# Mutating a helical minibinder against a cysteine methyltransferase

The target is a cysteine methyltransferase from Phyllobacteriaceae, or possibly one domain of it.

Target sequence: MTRKSKEQFGLVSGTVTTPIGPLVVIEDEADALFMVEFADCDHRMDRWLRHRLASGRYRLRAGTISARTRETFAAYFDGVVGILRTLPLRLDGTSFQNEMWTTLREVIPGETLAYGAFAERLGRPNAARAVGHANGTNPLSIVVPCHRLVGANGALTKYGGGLERKRWLLDHEARCAGA

The starting binder, 72 residues in three helices: MEASAFIFFANLLLLEYEVQEESGNFSPEERKEFIEMLKAMLDAIEYLEKNGVKDEKLRKLAKKYEKKLKKQ

In silico complex, binder last:
């Protein structure tokens, strides 16, 4: 085997305008979503991004994200609330995080699920606290629908983008689902 | 333009530079390209400030850029 050269996956960052604030979106070279975060929440993602970039596997450039992603977000906010599940993801979490985020995409718009019930769906009925922690480290806001996890009796609990955004997203999805 | 999105992108550029420089991942050409991008971004920050955009995050970001560019 010859000497390895450094080989890095290209990441491209861009912006999507939404009614609840601009999103920063990072895509890989296959247009899969690497990160989605509200622009005013930059501190949430600093440590997460620093660790990934330090791995030597990625290079990040500003640019234009795919038309598919931009159009899909526009459709979601226009009321086609099921469409975000069509977007491909590049998940780079722990095995538990990736399992949790993948399973969370199965909670459809217009539905909510208590943390404990979601832990049961994962086959980990005693893991509600770990689910809450993994939910708080979600790198793919909205697309991985952590806003659909709620407390007992539907109580709204912490959301990285703020409780007003969580309420807005849930109301939007409830109004537009089943239309 | 939304100031929060511009600040986020400027932070991403600085973050990428810091990580790749600290890790020794730059070729000489890549490092030179990044230095030019940092200079261009600092110019943009200063242009916004000169044209009446007052934002504490923007001022702090300019200082970080200035510090990084001085060490060149």
């Amino acid at each position: 085997m010859t000497r390895k050269s450094k080989e890095q996956f290209g990441l491209v960052s861009g912006t999507v305008t939404t009614p609840i604030g601009p999103l920063v979106v990072i895509e890989d070279e296959a247009d899969a979503l690497f990160m989605v975060e509200f622009a005013d929440c930059d501190h949430r993602m600093d440590r997460w991004l620093r660790h990934r970039l330090a791995s030597g596997r990625y290079r990040l450039r500003a640019g234009t994200i795919s038309a598919r992603t931009r159009e899909t977000f526009a459709a979601y906010f226009d009321g086609v609330v099921g469409i975000l599940r069509t977007l491909p993801l590049r998940l780079d979490g722990t095995s538990f995080q990736n399992e949790m985020w993948t399973t969370l995409r199965e909670v459809i718009p217009g539905e909510t699920l208590a943390y404990g019930a979601f832990a049961e769906r994962l086959g980990r009925p005693n893991a509600a606290r770990a689910v809450g922690h993994a939910n708080g480290t979600n790198p793919l806001s909205i697309v991985v629908p952590c806003h659909r996890l709620v407390g007992a009796n539907g109580a709204l609990t912490k959301y990285g983008g703020g409780l007003e955004r969580k309420r807005w997203l849930l109301d939007h999805e409830a109004r537009c689902a089943g239309a | 333009m939304e100031a929060s999105a511009f600040i986020f992108f400027a932070n991403l550029l600085l973050l990428e530079y810091e990580v790749q420089e600290e890790s020794g991942n730059f070729s000489p050409e890549e490092r030179k390209e990044f230095i030019e991008m940092l200079k261009a971004m600092l110019d943009a920050i200063e242009y916004l400030e000169k044209n009446g955009v007052k934002d504490e995050k923007l001022r702090k970001l300019a200082k970080k850029y200035e510090k990084k560019l001085k060490k060149q």

The site spans strands, loops and a helical stretch of the target. The strands present nonpolar V24, M35 and L60 among polar T15, E37 and R61. A loop carries A39 and D40, and the helical stretch offers charged D46 and R50, followed by nonpolar L53 and A54.

All structures and binding effects described here are computed, not measured in a laboratory. Each design is compared with the parent sequence, the best one up to that point. The starting binder cannot be placed reliably on the target, so its residues have no assignable contacts.

## F8S and L15F

In the binder's first helix, F8S trades an aromatic ring for a small polar group, while L15F introduces a ring two turns along. What the pair does to predicted binding is weaken it. No dependable pose emerges to show which mutation is responsible.

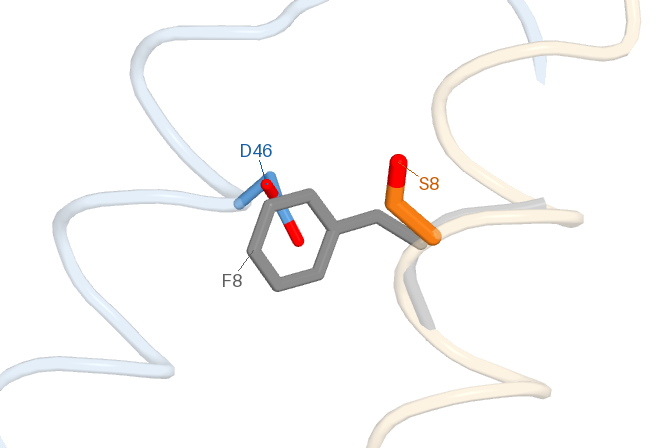
F8S near target D46, with the old binder laid onto the new pose, the old side chain gray, the new one orange and the target blue. Dashes in these pictures mark polar contacts in a single prediction; some don't hold up in repeat predictions, and the text doesn't count them.

## E2F and L12W

E2F replaces an acid in the binder's opening loop, and L12W enlarges a leucine in the first helix. Our model estimates that these two aromatic residues diminish binding. The pose stays uncertain, and neither is kept.

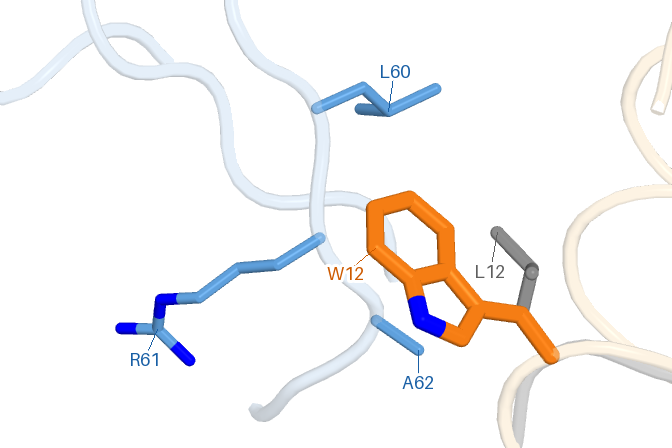
L12W near target L60, R61 and A62, with the old binder laid onto the new pose.

## E21N, N25I and L58M

This design removes a charge from the first helix, makes a residue in the following loop nonpolar, and puts a flexible methionine in the third helix. The combination is predicted to weaken binding to the target, with no reliable contacts to explain why.

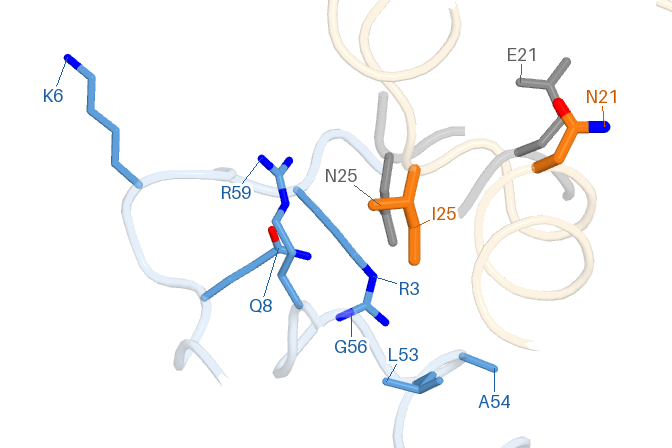
N25I and E21N, with target residues including L53, A54, G56 and R59.

## F8R

Arginine replaces the first-helix ring at position 8 with a long, positively charged side chain. If we introduce F8R, we can expect roughly steady binding. The binder still has no settled position, and the parent sequence keeps its phenylalanine.

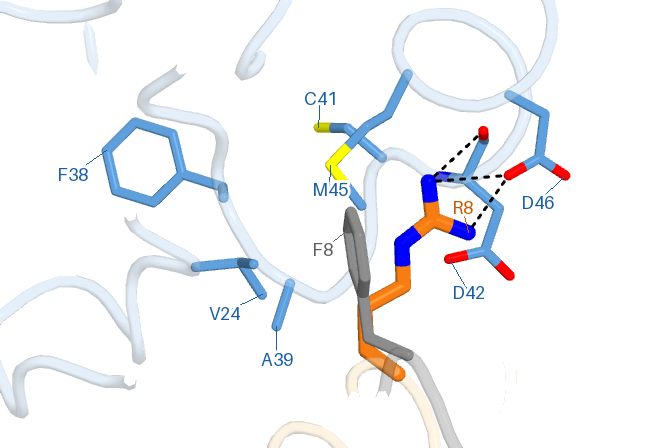
F8R, with target residues including V24, A39, D42 and D46.

## Q20S

Late in the first helix, Q20S preserves polarity but shortens the side chain. Its computed effect is to weaken binding. Glutamine's reach or its greater preference for helices may matter, although no trustworthy pose supports either explanation.

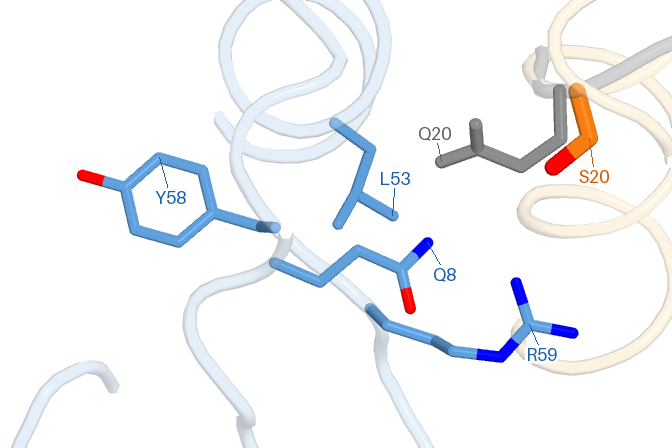
Q20S, with target Q8, L53, Y58 and R59.

## Q20Y

The same glutamine now becomes a bulky tyrosine. The model estimates that Q20Y diminishes binding. With both a smaller and a larger replacement faring worse, the flexible amide may suit this position, though its partner cannot be identified here.

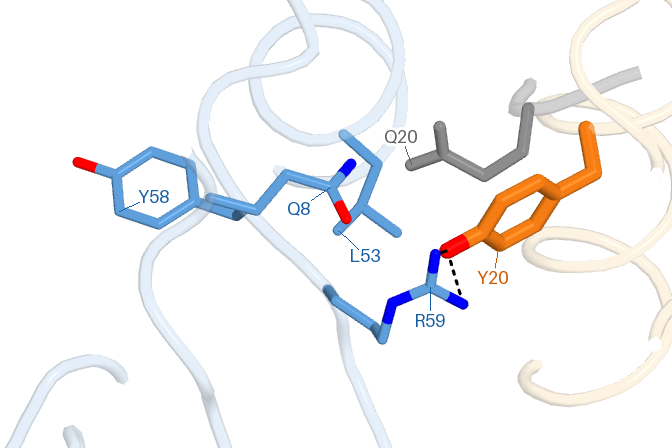
Q20Y, with target Q8, L53, Y58 and R59.

## F26Q

In the loop between the binder's first two helices, a hydrophobic ring gives way to an amide. F26Q is predicted to weaken binding to the target. The ring could help organize the binder itself, but this is conjecture.

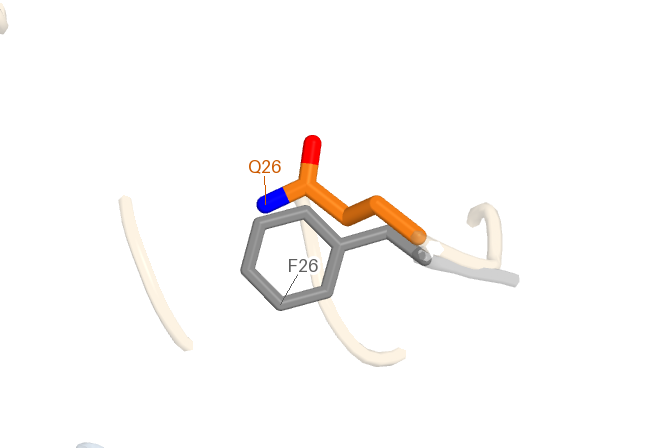
F26Q, with the old binder laid onto the new pose and no target residue close enough to draw.

## E2V

Valine replaces the opening loop's glutamate with a short, branched hydrocarbon. With E2V in place, what we see in the model is looser binding. The uncertain pose offers no explanation, and E2 stays.

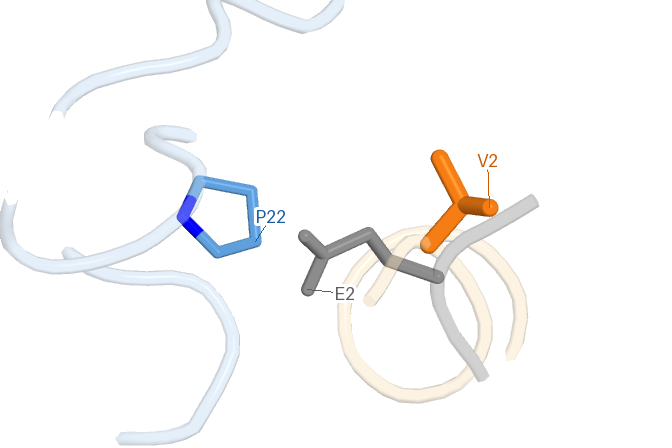
E2V, with target P22.

## L12M

This first-helix mutation keeps position 12 hydrophobic while removing its branch. What L12M does to modelled binding is weaken it. Leucine's shape may count for more than hydrophobicity alone, though there are no dependable contacts to confirm this.

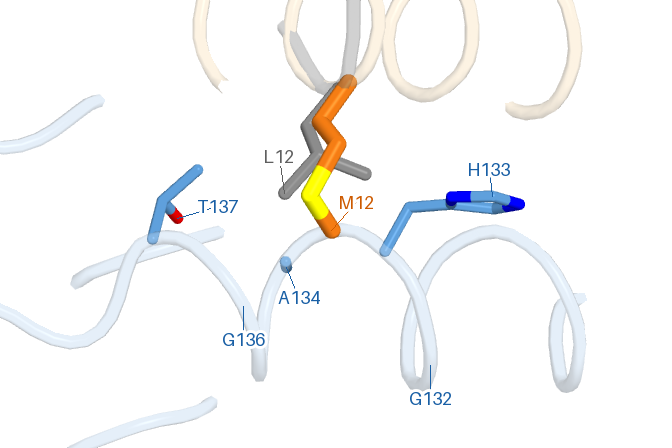
L12M near target G132, H133, A134, G136 and T137, with the old binder laid onto the new pose.

## E30D

In the second helix, E30D shortens an acidic side chain by one carbon. Our model estimates that this diminishes binding. Aspartate is less favorable in helices, a possible cause that the unsettled pose cannot establish.

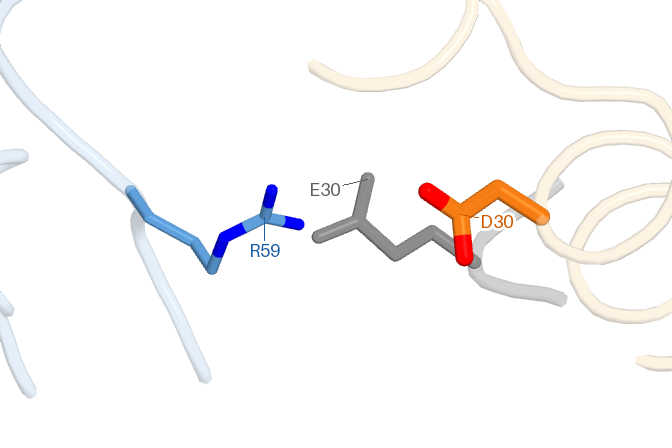
E30D, with target R59.

## E18R, F26T and E30Q

This design reverses a charge in the first helix, removes the loop's aromatic ring and neutralizes an acid in the second helix. Together the mutations weaken predicted binding. As with F26Q, a poorer result accompanies the loss of F26, but here the effects cannot be separated.

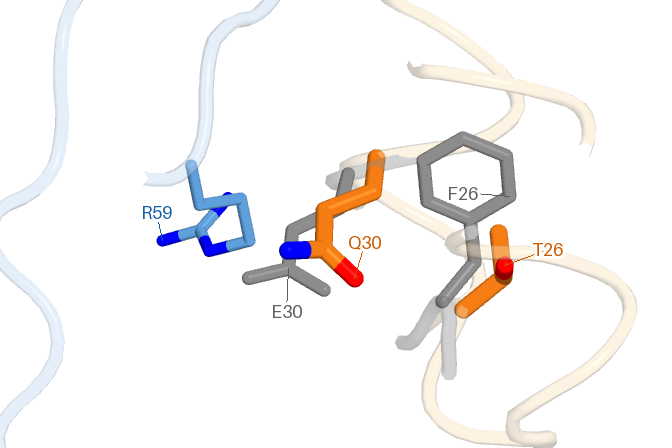
E30Q and F26T near target R59, with the old binder laid onto the new pose.

## N25T

Threonine replaces asparagine in the loop after the first helix. If we introduce N25T, the expected result is looser binding. Threonine, like the isoleucine tried earlier, branches next to the backbone and may restrict a turn that asparagine allows. No reliable contacts bear on this idea.

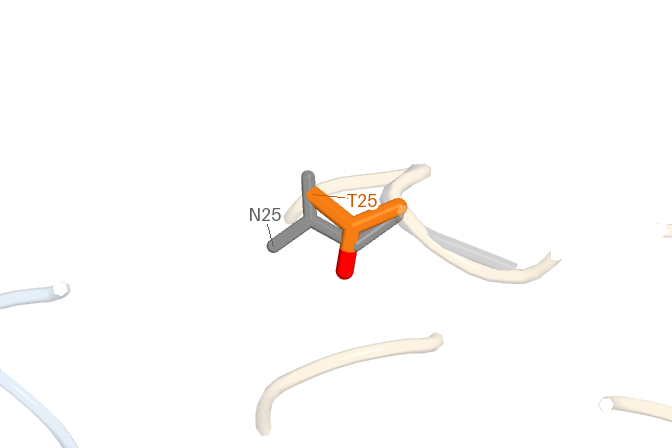
N25T, with the old binder laid onto the new pose and no target residue near enough to show.

## E2R and F8M

E2R reverses a charge in the opening loop, and F8M exchanges the ring for a flexible nonpolar chain. What they do to predicted binding is leave it about as it is. The pose remains unresolved, and the starting binder is still the parent sequence.

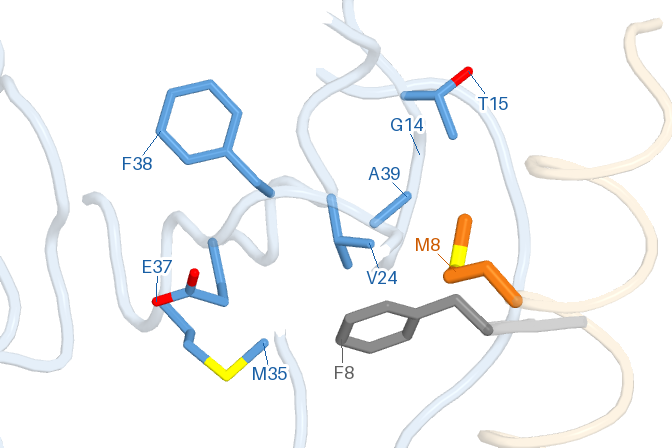
F8M, with target residues including V24, M35, E37 and A39.

## F8Y and L15I

F8Y adds a hydroxyl to the ring, and L15I moves a branch closer to the backbone on the same face of the first helix. Neither old residue has an assignable partner. Our model estimates that the pair boosts binding greatly, and this design becomes the parent sequence.

The binder now has a defined position. Its Y8 lies against target V24, M35, E37 and A39 and forms a hydrogen bond with E37, while its I15 rests on target D46 and R50. Tyrosine plausibly suits a nonpolar patch with an acid at its edge, and isoleucine may cover the carbon portions of the two charged side chains. Neither mutation is tested alone, so the gain belongs to the pair.

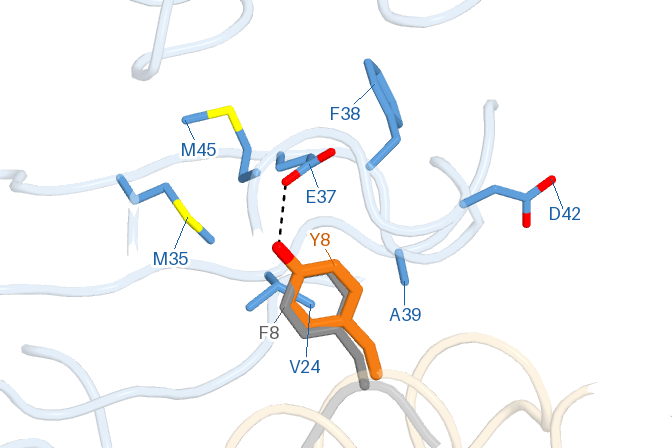
F8Y, with target residues including V24, M35, E37 and A39.

## V19A, E21N and S23N

These mutations lie near the end of the first helix. In the parent sequence, V19 contacts target R50, L53 and A54, S23 only grazes target A54, and E21 has no consistent partner. The three are predicted to strengthen binding to the target, and all are carried forward.

The smaller A19 keeps valine's partners, N23 settles against target A54, and N21 still makes no lasting contact. Binder N25 gains a hydrogen bond to the backbone of A54. Meanwhile, target R61 loses its salt bridge with binder E16 and its contact with binder F34. Alanine may let this end of the helix sit closer while asparagine extends its reach, but their contributions are not isolated.

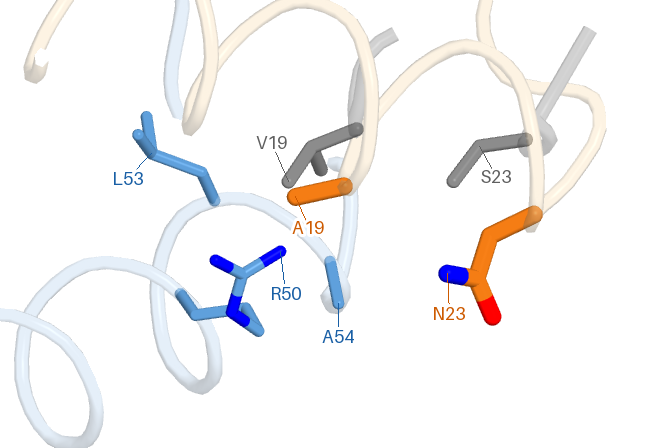
V19A and S23N, with target R50, L53 and A54.

## A5L and Y8F

A5L enlarges a first-helix residue that just brushes target T15 and A39. Y8F removes the hydroxyl from the tyrosine that hydrogen-bonds to target E37. If we introduce both, what we see in the model is far looser binding, and the parent sequence stands.

L5 contacts target T15, P22 and A39. F8 keeps the ring's neighbors and adds target D42, but loses the hydrogen bond. Binder N23 and K57 gain hydrogen bonds to the target backbone at A54 and D40, respectively. However, binder E16 loses contact with target L53, and binder A19 with target R50 and A54. The missing hydroxyl, the added bulk or both may shift the helix and spoil its fit farther along.

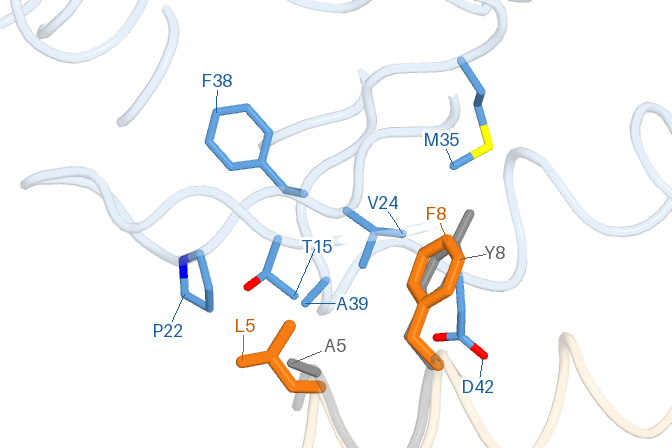
Y8F and A5L, with target residues including T15, P22, V24, M35 and A39.

## F9M

Binder F9, in the first helix, lies across target strand residues S13, G14, T15 and V24. Methionine offers a slimmer, more flexible side chain. What F9M does to predicted binding is strengthen it, and the mutation joins the parent sequence.

M9 keeps target S13 and T15, gives up G14 and V24, and reaches A62. Target R61 regains its salt bridge with binder E16 and its contact with binder F34. Binder A5 now meets target P22, while binder L12 leaves target L60. Methionine may conform to the strands better than a rigid ring, allowing other contacts to settle.

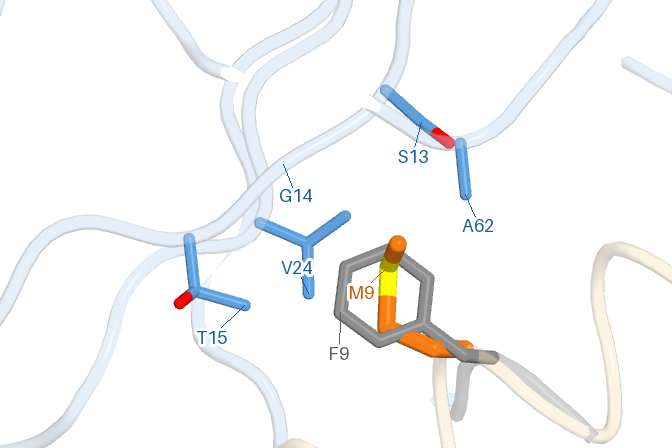
F9M, with target S13, G14, T15, V24 and A62.

## Y8F and K64E

In this parent sequence, Y8 contacts target V24, M35, E37 and A39, although its hydrogen bond is no longer evident. Y8F removes its hydroxyl, and K64E reverses the charge of a third-helix residue that lightly touches target H43. Our model estimates that the pair diminishes binding, so neither is kept.

F8 adds target D42 and L49 to the ring's partners, and E64 has no stable contact. Binder L12 gains target L49 and L60, and binder I15 trades target D46 for L53. Once again, binder E16 loses target L53 and binder A19 loses target R50. These shared losses suggest that the hydroxyl helps position the helix, even without a persistent hydrogen bond. Each Y8F design carries a second mutation, however, so this remains an inference.

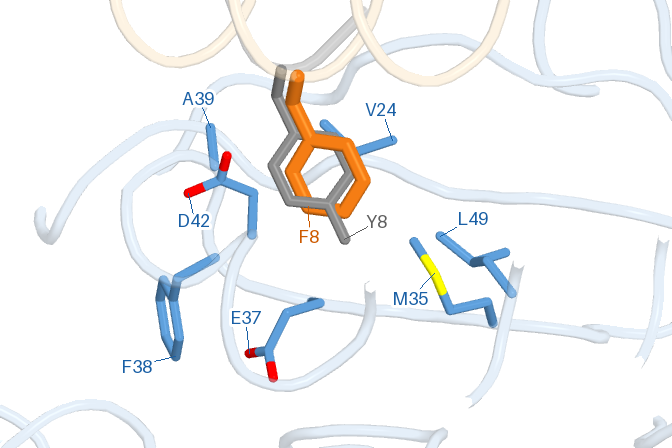
Y8F, with target residues including V24, M35, E37, D42 and L49.

## The design with F8Y, F9M, L15I, V19A, E21N and S23N

The best design overall carries these six mutations. Its interface is modelled with confidence, and its predicted binding is far better than that of the starting binder.

Final sequence: MEASAFIYMANLLLIEYEAQNENGNFSPEERKEFIEMLKAMLDAIEYLEKNGVKDEKLRKLAKKYEKKLKKQ

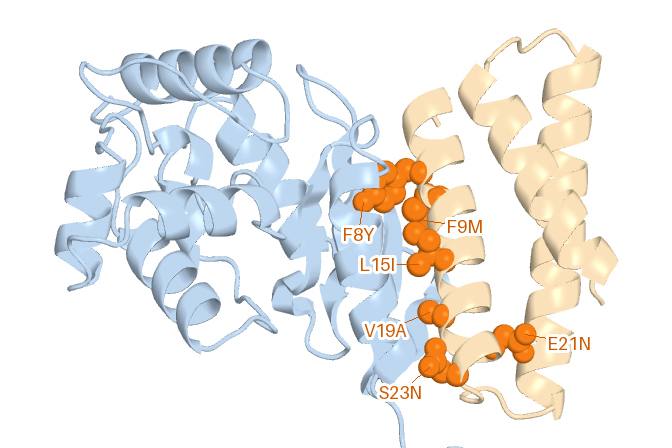
The whole final complex, with the target pale blue, the binder pale orange and the side chains that differ from the start as orange spheres.

## What this target wants from a binder

The predictions favor an interface carried mainly by the binder's first helix. At position 8 they favor tyrosine, a ring with a polar tip, against target V24, M35, E37 and A39. At position 9 they prefer flexible methionine to phenylalanine, reaching target S13, T15 and A62. The favored combination also has isoleucine at 15 against target D46 and R50, small alanines at 5 and 19, and asparagine at 23 beside target A54.

Polar residues retained from the start complete the modelled interface. Binder E16 and E18 form salt bridges with target R61 and R50, respectively, and binder N11 hydrogen-bonds to target D46. The target's backbone is a partner too, at L60 for binder E16, at Y58 for binder Q20, and at L53 and A54 for binder N25.

The predictions disfavor removing the hydroxyl at position 8, at least alongside A5L or K64E. They also disfavor the single mutations tried at binder positions 2, 12, 20, 25, 26 and 30, though those were assessed before a reliable pose existed. Added contacts alone are a poor guide, since both Y8F designs gain some and still fare worse. The predictions instead favor side chains that keep the helix seated along its whole length.